The target is the PTS EIIA type-2 domain of the multiphosphoryl transfer protein from Escherichia coli O157:H7. Its binding site is a largely hydrophobic surface formed by helices, strands and loops, with several polar and charged side chains among them.

Target sequence: PLLALENIFVDQAFSNKEQAIQFLCGNLGVNGRTEHPFELEEDVWQREEIVTTGVGFGVAIPHTKSQWIRHSSISIARLAKPVDWQSEMGEVELVIMLTLGANEGMNHVKVFSQLARKLVNKNFRQSLFAAQDAQSILTLLETE

The starting binder is a 126-residue nanobody: EVQLVESGGGLVQPGGSLRLSCAASGRTFRYYNMAWYRQAPGKGRELVAGINAHRYTNYADSVKGRFTISRDNAKNTLYLQMNSLRPEDTAVYYCAAVSPLNVFIDWYDPDDFDYWGQGTLVTVSS

Residues are numbered sequentially along each chain, not by an antibody scheme. All structures and binding changes described here are computational predictions, not experimental observations. Each candidate is made from, and compared with, the baseline, meaning the best design so far.

## Candidate 1: Val103Leu

Val103, in the binder's CDR3 loop, rests against target Ile61 and His63. With Val103Leu, predicted binding worsens sharply. The model no longer places the binder reliably, so no new contacts can be read. The longer leucine may not fit where valine does.

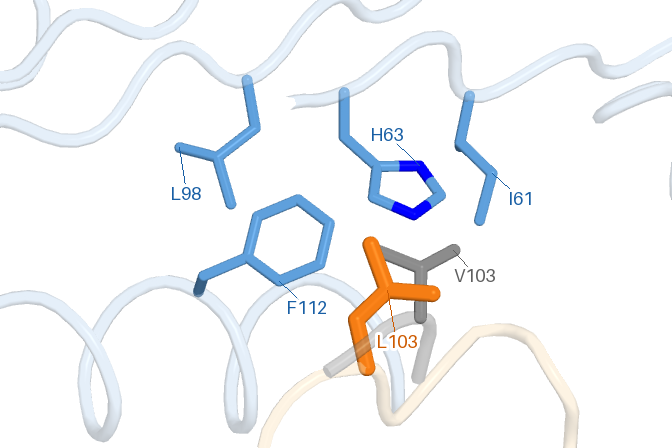
Val103Leu is shown with the old side chain in gray, the new one in orange, and target Ile61, His63, Leu98 and Phe112 in blue. Here and below, any dashes link polar atoms that lie close in one sampled model; a bond that most other predictions lack is treated as absent in the text.

## Candidate 2: His54Thr

His54 in CDR2 touches target Val51, Thr52, Ser87 and Met89 and hydrogen-bonds to the backbone of target Gly54. The His54Thr variant is predicted to bind about as tightly as the baseline, which is retained. Threonine keeps only the Val51 contact, suggesting that histidine's other interactions bring little net gain.

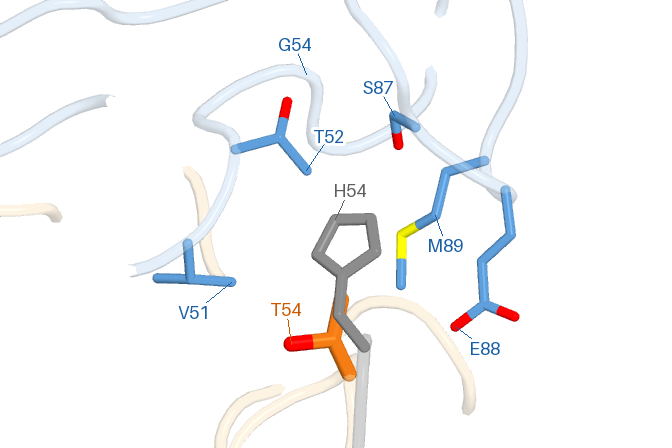
His54Thr is shown beside target Val51, Thr52, Gly54, Ser87 and Met89.

## Candidate 3: Phe104Leu

Phe104 in CDR3 lies against target His63, Lys65, Leu98, Leu100 and Phe112. Should Phe104Leu be adopted, the target is expected to be held about equally tightly, so the baseline stands. Leucine gives up His63 and Lys65, keeps the hydrophobic partners and adds target Val109. An aromatic ring appears dispensable here.

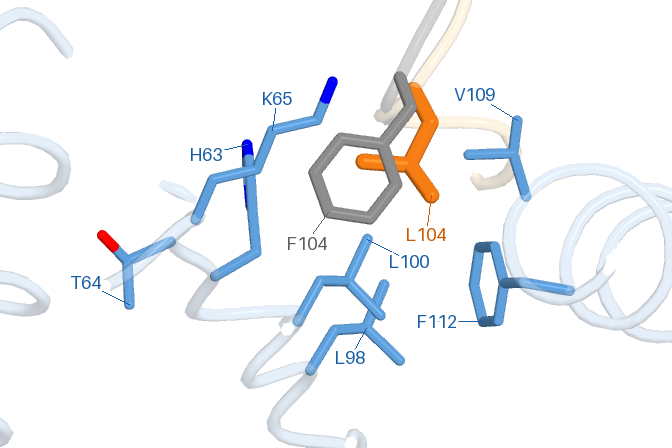
Phe104Leu is shown with target His63, Leu98, Leu100, Val109 and Phe112.

## Candidate 4: Phe104Gly

Phe104Gly removes the side chain that reaches target Leu98, Leu100 and Phe112. Following this mutation, the target is predicted to be bound far worse than by the baseline. No dependable model of the complex emerges. Glycine probably leaves the hydrophobic patch uncovered and may also loosen the loop.

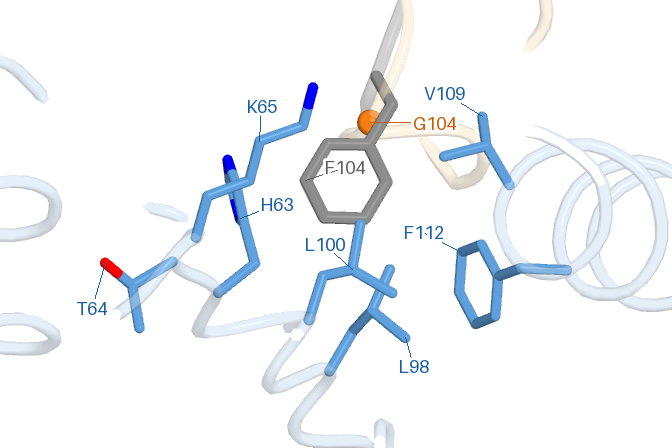
Phe104Gly is shown with target His63, Leu98, Leu100 and Phe112.

## Candidate 5: Ser99Trp

Ser99 in CDR3 only grazes target Val120. The computed effect of Ser99Trp is strongly unfavorable for binding, and the binder's placement becomes uncertain. A residue with little target contact need not have free space around it, and the bulky indole may crowd the interface or its own loop.

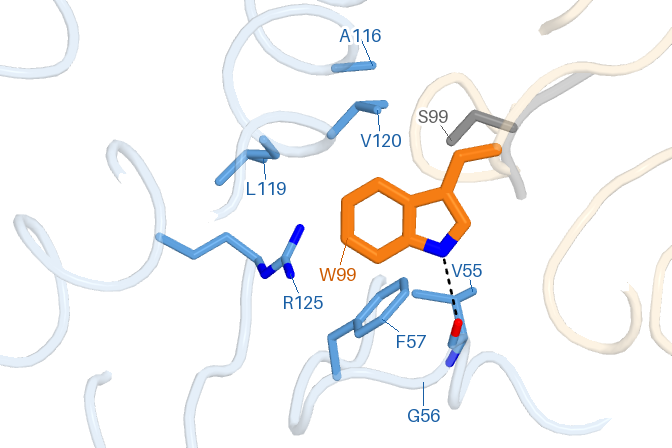
Ser99Trp is shown near target Val55, Phe57, Leu119 and Val120.

## Candidate 6: Val103Thr

Val103Thr replaces a methyl group with a hydroxyl in the side chain that meets target Ile61 and His63. This mutation is predicted to leave the nanobody much less able to bind, and it yields no trustworthy arrangement. Threonine nearly matches valine in shape, so burying a polar group is the likely cost. Together with leucine, it suggests that both shape and hydrophobicity matter here.

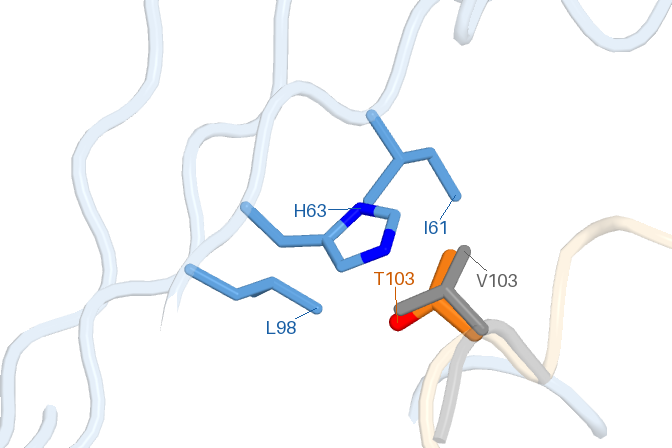
Val103Thr is shown beside target Ile61, His63 and Leu98.

## Candidate 7: Pro100Phe

Pro100 in CDR3 sits against target Val55. Modelled binding with Pro100Phe worsens greatly. The complex is too uncertain for contacts to be assigned, but a plausible explanation is that this position lacks room for a phenyl ring.

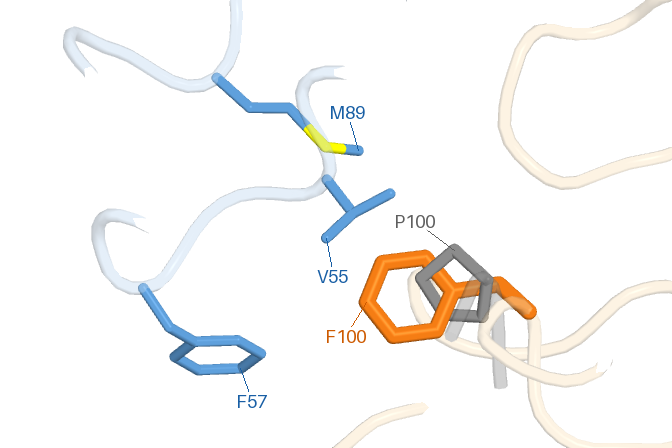
Pro100Phe is shown with target Val55, Phe57 and Met89.

## Candidate 8: Arg30Phe

Arg30 in CDR1 makes only glancing contact with target Met89. The Arg30Phe variant is expected to bind less tightly than the baseline. Phenylalanine settles against Met89, but binder Thr28 loses its contact with target Phe57. The ring may gain its partner at the expense of how CDR1 sits.

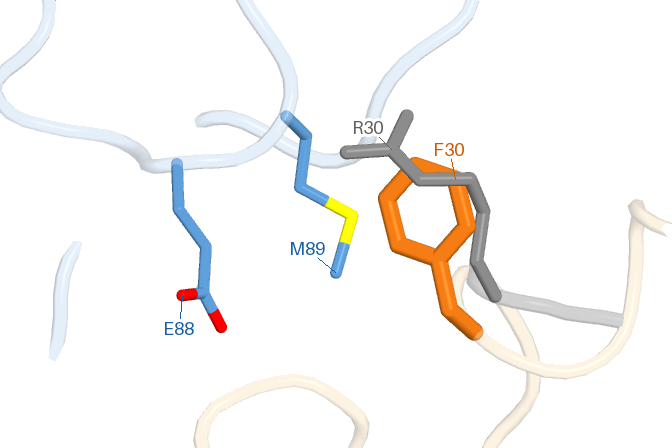
Arg30Phe is shown near target Glu88 and Met89.

## Candidate 9: Tyr32Phe

Tyr32 in CDR1 just brushes target Val120. With Tyr32Phe in place, the target is predicted to be held about as tightly, and the baseline is kept. The new ring lightly touches target Phe57, which binder Pro100 now also contacts. The tyrosine hydroxyl seems to contribute little.

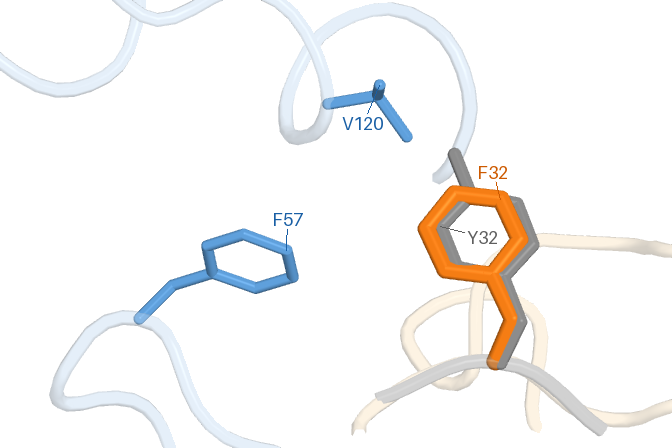
Tyr32Phe is shown with target Phe57 and Val120.

## Candidate 10: Phe104Ile

Phe104Ile changes the CDR3 residue that spans target His63, Lys65, Leu98, Leu100 and Phe112. After this mutation, the model has the target bound far worse than by the baseline, with no well-defined binding geometry. Since its isomer leucine is tolerated, isoleucine's branch at the beta carbon, next to the backbone, is the likely difficulty.

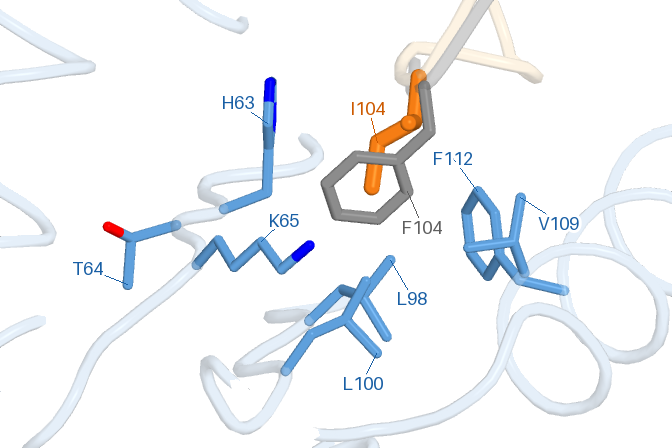
Phe104Ile is shown with target His63, Lys65, Leu98, Leu100 and Phe112.

## Candidate 11: Ile105Ala

Ile105 in CDR3 has no persistent contact with the target. The predicted effect of Ile105Ala is roughly neutral for binding, and the baseline is unchanged. Alanine likewise finds no partner. Contacts shift elsewhere, including loss of the hydrogen bond from binder His54, but side chain 105 itself appears to matter little.

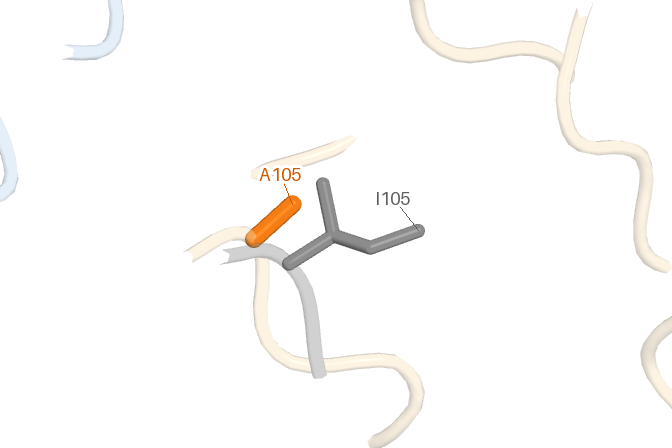
Ile105Ala is shown with no target residue close enough to draw.

## Candidate 12: Pro100Ser

Pro100Ser replaces the rigid CDR3 ring beside target Val55 with a small polar residue. The mutation is predicted to leave the nanobody better able to bind, and this candidate becomes the baseline. Ser100 hydrogen-bonds to the Val55 backbone, although binder Thr28 and Asn102 lose their contacts with target Phe57 and Ser113, respectively. The gain may come from the new bond or from a less constrained loop.

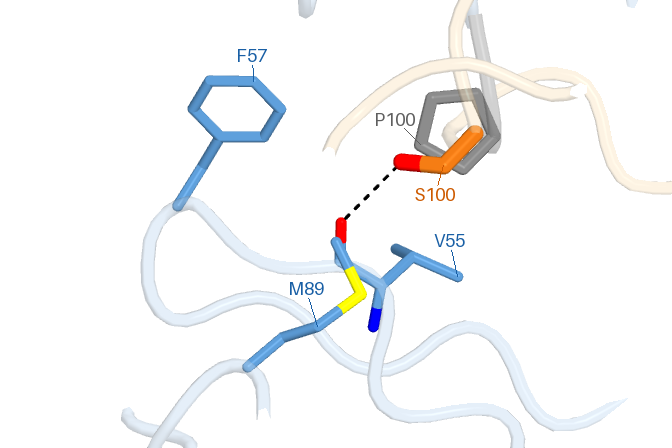
Pro100Ser is shown beside target Val55, Phe57 and Met89.

## Candidate 13: Tyr108Arg

Tyr108 in CDR3 does not consistently touch the target. Predicted binding with Tyr108Arg holds, and the mutation is not carried forward. Arginine makes no lasting contact either, while binder Asn102 regains target Ser113 and binder His54 loses target Ser87. Position 108 probably tolerates the charge because it lies outside the interface.

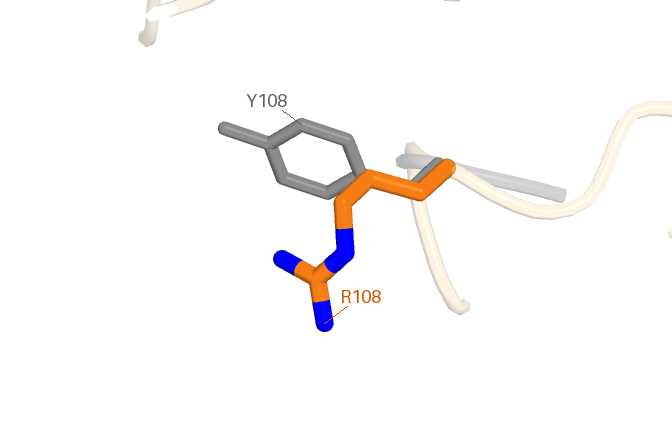
Tyr108Arg is shown with no target residue within drawing range.

## Candidate 14: Ser100Glu

Ser100Glu alters the binder serine that hydrogen-bonds to the backbone of target Val55. This variant is computed to bind less tightly than the baseline. Glutamate touches Val55 without that bond, and CDR1 and CDR2 lose some contacts while others form. As with phenylalanine, size may be the problem, here compounded by a charge near nonpolar surface.

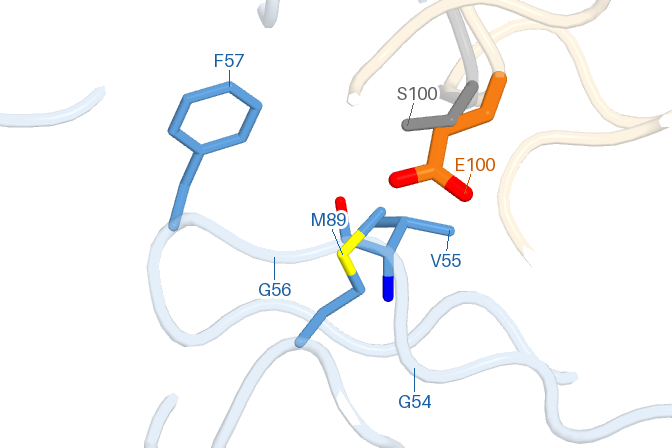
Ser100Glu is shown with target Gly54, Val55, Gly56 and Phe57.

## Candidate 15: Leu101Phe

Leu101 in CDR3 nestles among target Val55, Phe57, Val59, Ile61, Ala116, Leu119 and Val120. With Leu101Phe, the target is expected to be held much more tightly, and the mutation joins Pro100Ser in the baseline. Phenylalanine meets the same residues, so it probably fills this hydrophobic pocket more completely. Binder Asn102 also recovers its hydrogen bond to target Ser113 and touches Ala116. Binder Ser100 loses its hydrogen bond, which therefore seems inessential in this setting.

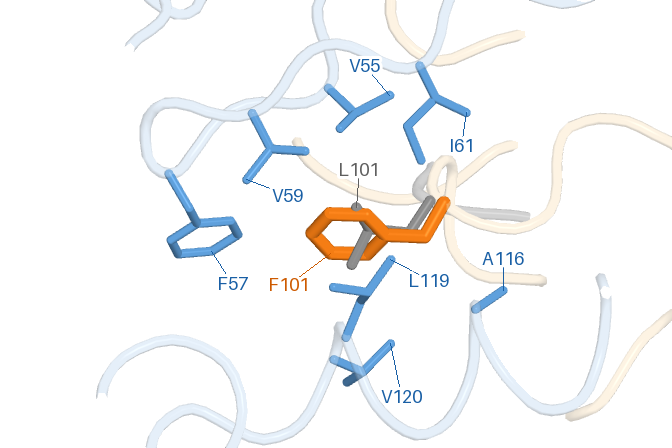
Leu101Phe is shown among target Val55, Phe57, Val59, Ile61, Ala116, Leu119 and Val120.

## Candidate 16: Arg55Ser

Arg55 in CDR2 forms a salt bridge with target Glu88. Following Arg55Ser, the target is predicted to be bound about as well as by the baseline, which keeps its arginine. Serine has no stable target contact. The lost bridge may be worth little because water competes effectively for both charges.

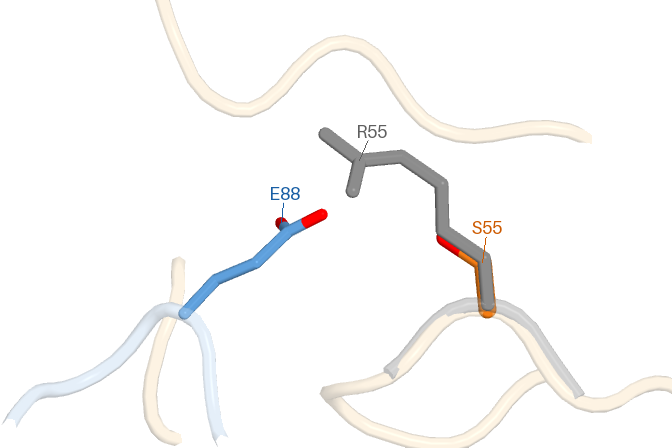
Arg55Ser is shown near target Glu88.

## Candidate 17: Phe104Val

In the current baseline, binder Phe104 contacts target His63, Thr64, Leu98 and Phe112. The modelled effect of Phe104Val is unfavorable for binding. Valine touches only target Val109 and Phe112, and contacts gained elsewhere do not compensate. Being short and, like isoleucine, beta-branched, it probably cannot cover the patch as phenylalanine or leucine does.

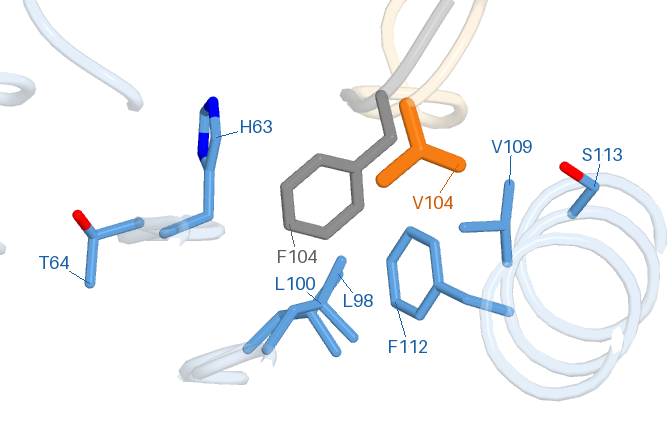
Phe104Val is shown with target His63, Thr64, Leu98, Val109 and Phe112.

## Candidate 18: Ala53Leu

Ala53 in CDR2 now only skims target Glu88 and Met89. Ala53Leu is predicted to leave the nanobody better able to bind, and it is adopted. Leucine lies against target Val55 and Met89, while binder His54 gives up its Met89 contact. The longer side chain likely buries nonpolar surface that alanine cannot reach.

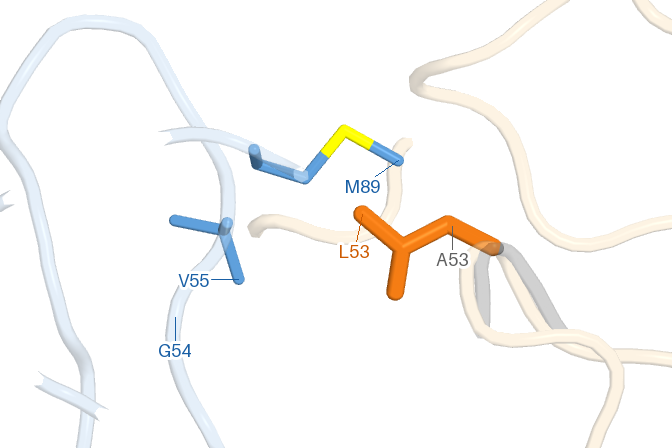
Ala53Leu is shown beside target Gly54, Val55 and Met89.

## The resulting design

The best design carries Ala53Leu/Pro100Ser/Leu101Phe. It is predicted to bind far better than the starting nanobody, and its interface is modelled with confidence.

Final sequence: EVQLVESGGGLVQPGGSLRLSCAASGRTFRYYNMAWYRQAPGKGRELVAGINLHRYTNYADSVKGRFTISRDNAKNTLYLQMNSLRPEDTAVYYCAAVSSFNVFIDWYDPDDFDYWGQGTLVTVSS

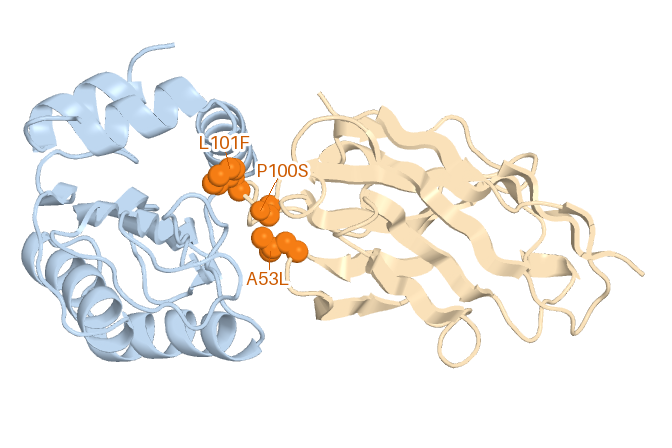
The whole final complex is shown with the target in pale blue, the binder in pale orange, and the side chains that differ from the start as orange spheres.

## What the target wants from a binder

The predictions favor an interface carried by closely fitted hydrophobic side chains in CDR3. Binder position 101 prefers phenylalanine to leucine in the pocket that includes target Phe57, Ile61 and Leu119. Position 103 favors valine against target Ile61 and His63, and position 104 favors phenylalanine or leucine against target Leu98 and Phe112. Supporting these, a small serine does best at binder position 100, and leucine at position 53 extends the nonpolar contact to target Val55 and Met89.

Binder positions 32, 54, 55, 105 and 108 each tolerate the one substitution tried, even where a hydrogen bond or salt bridge is lost. The predictions argue against tryptophan at 99, large side chains at 100, a longer or polar residue at 103, glycine or beta-branched residues at 104, and phenylalanine at 30. Added hydrophobic bulk is favored only where the target appears to have room for its shape.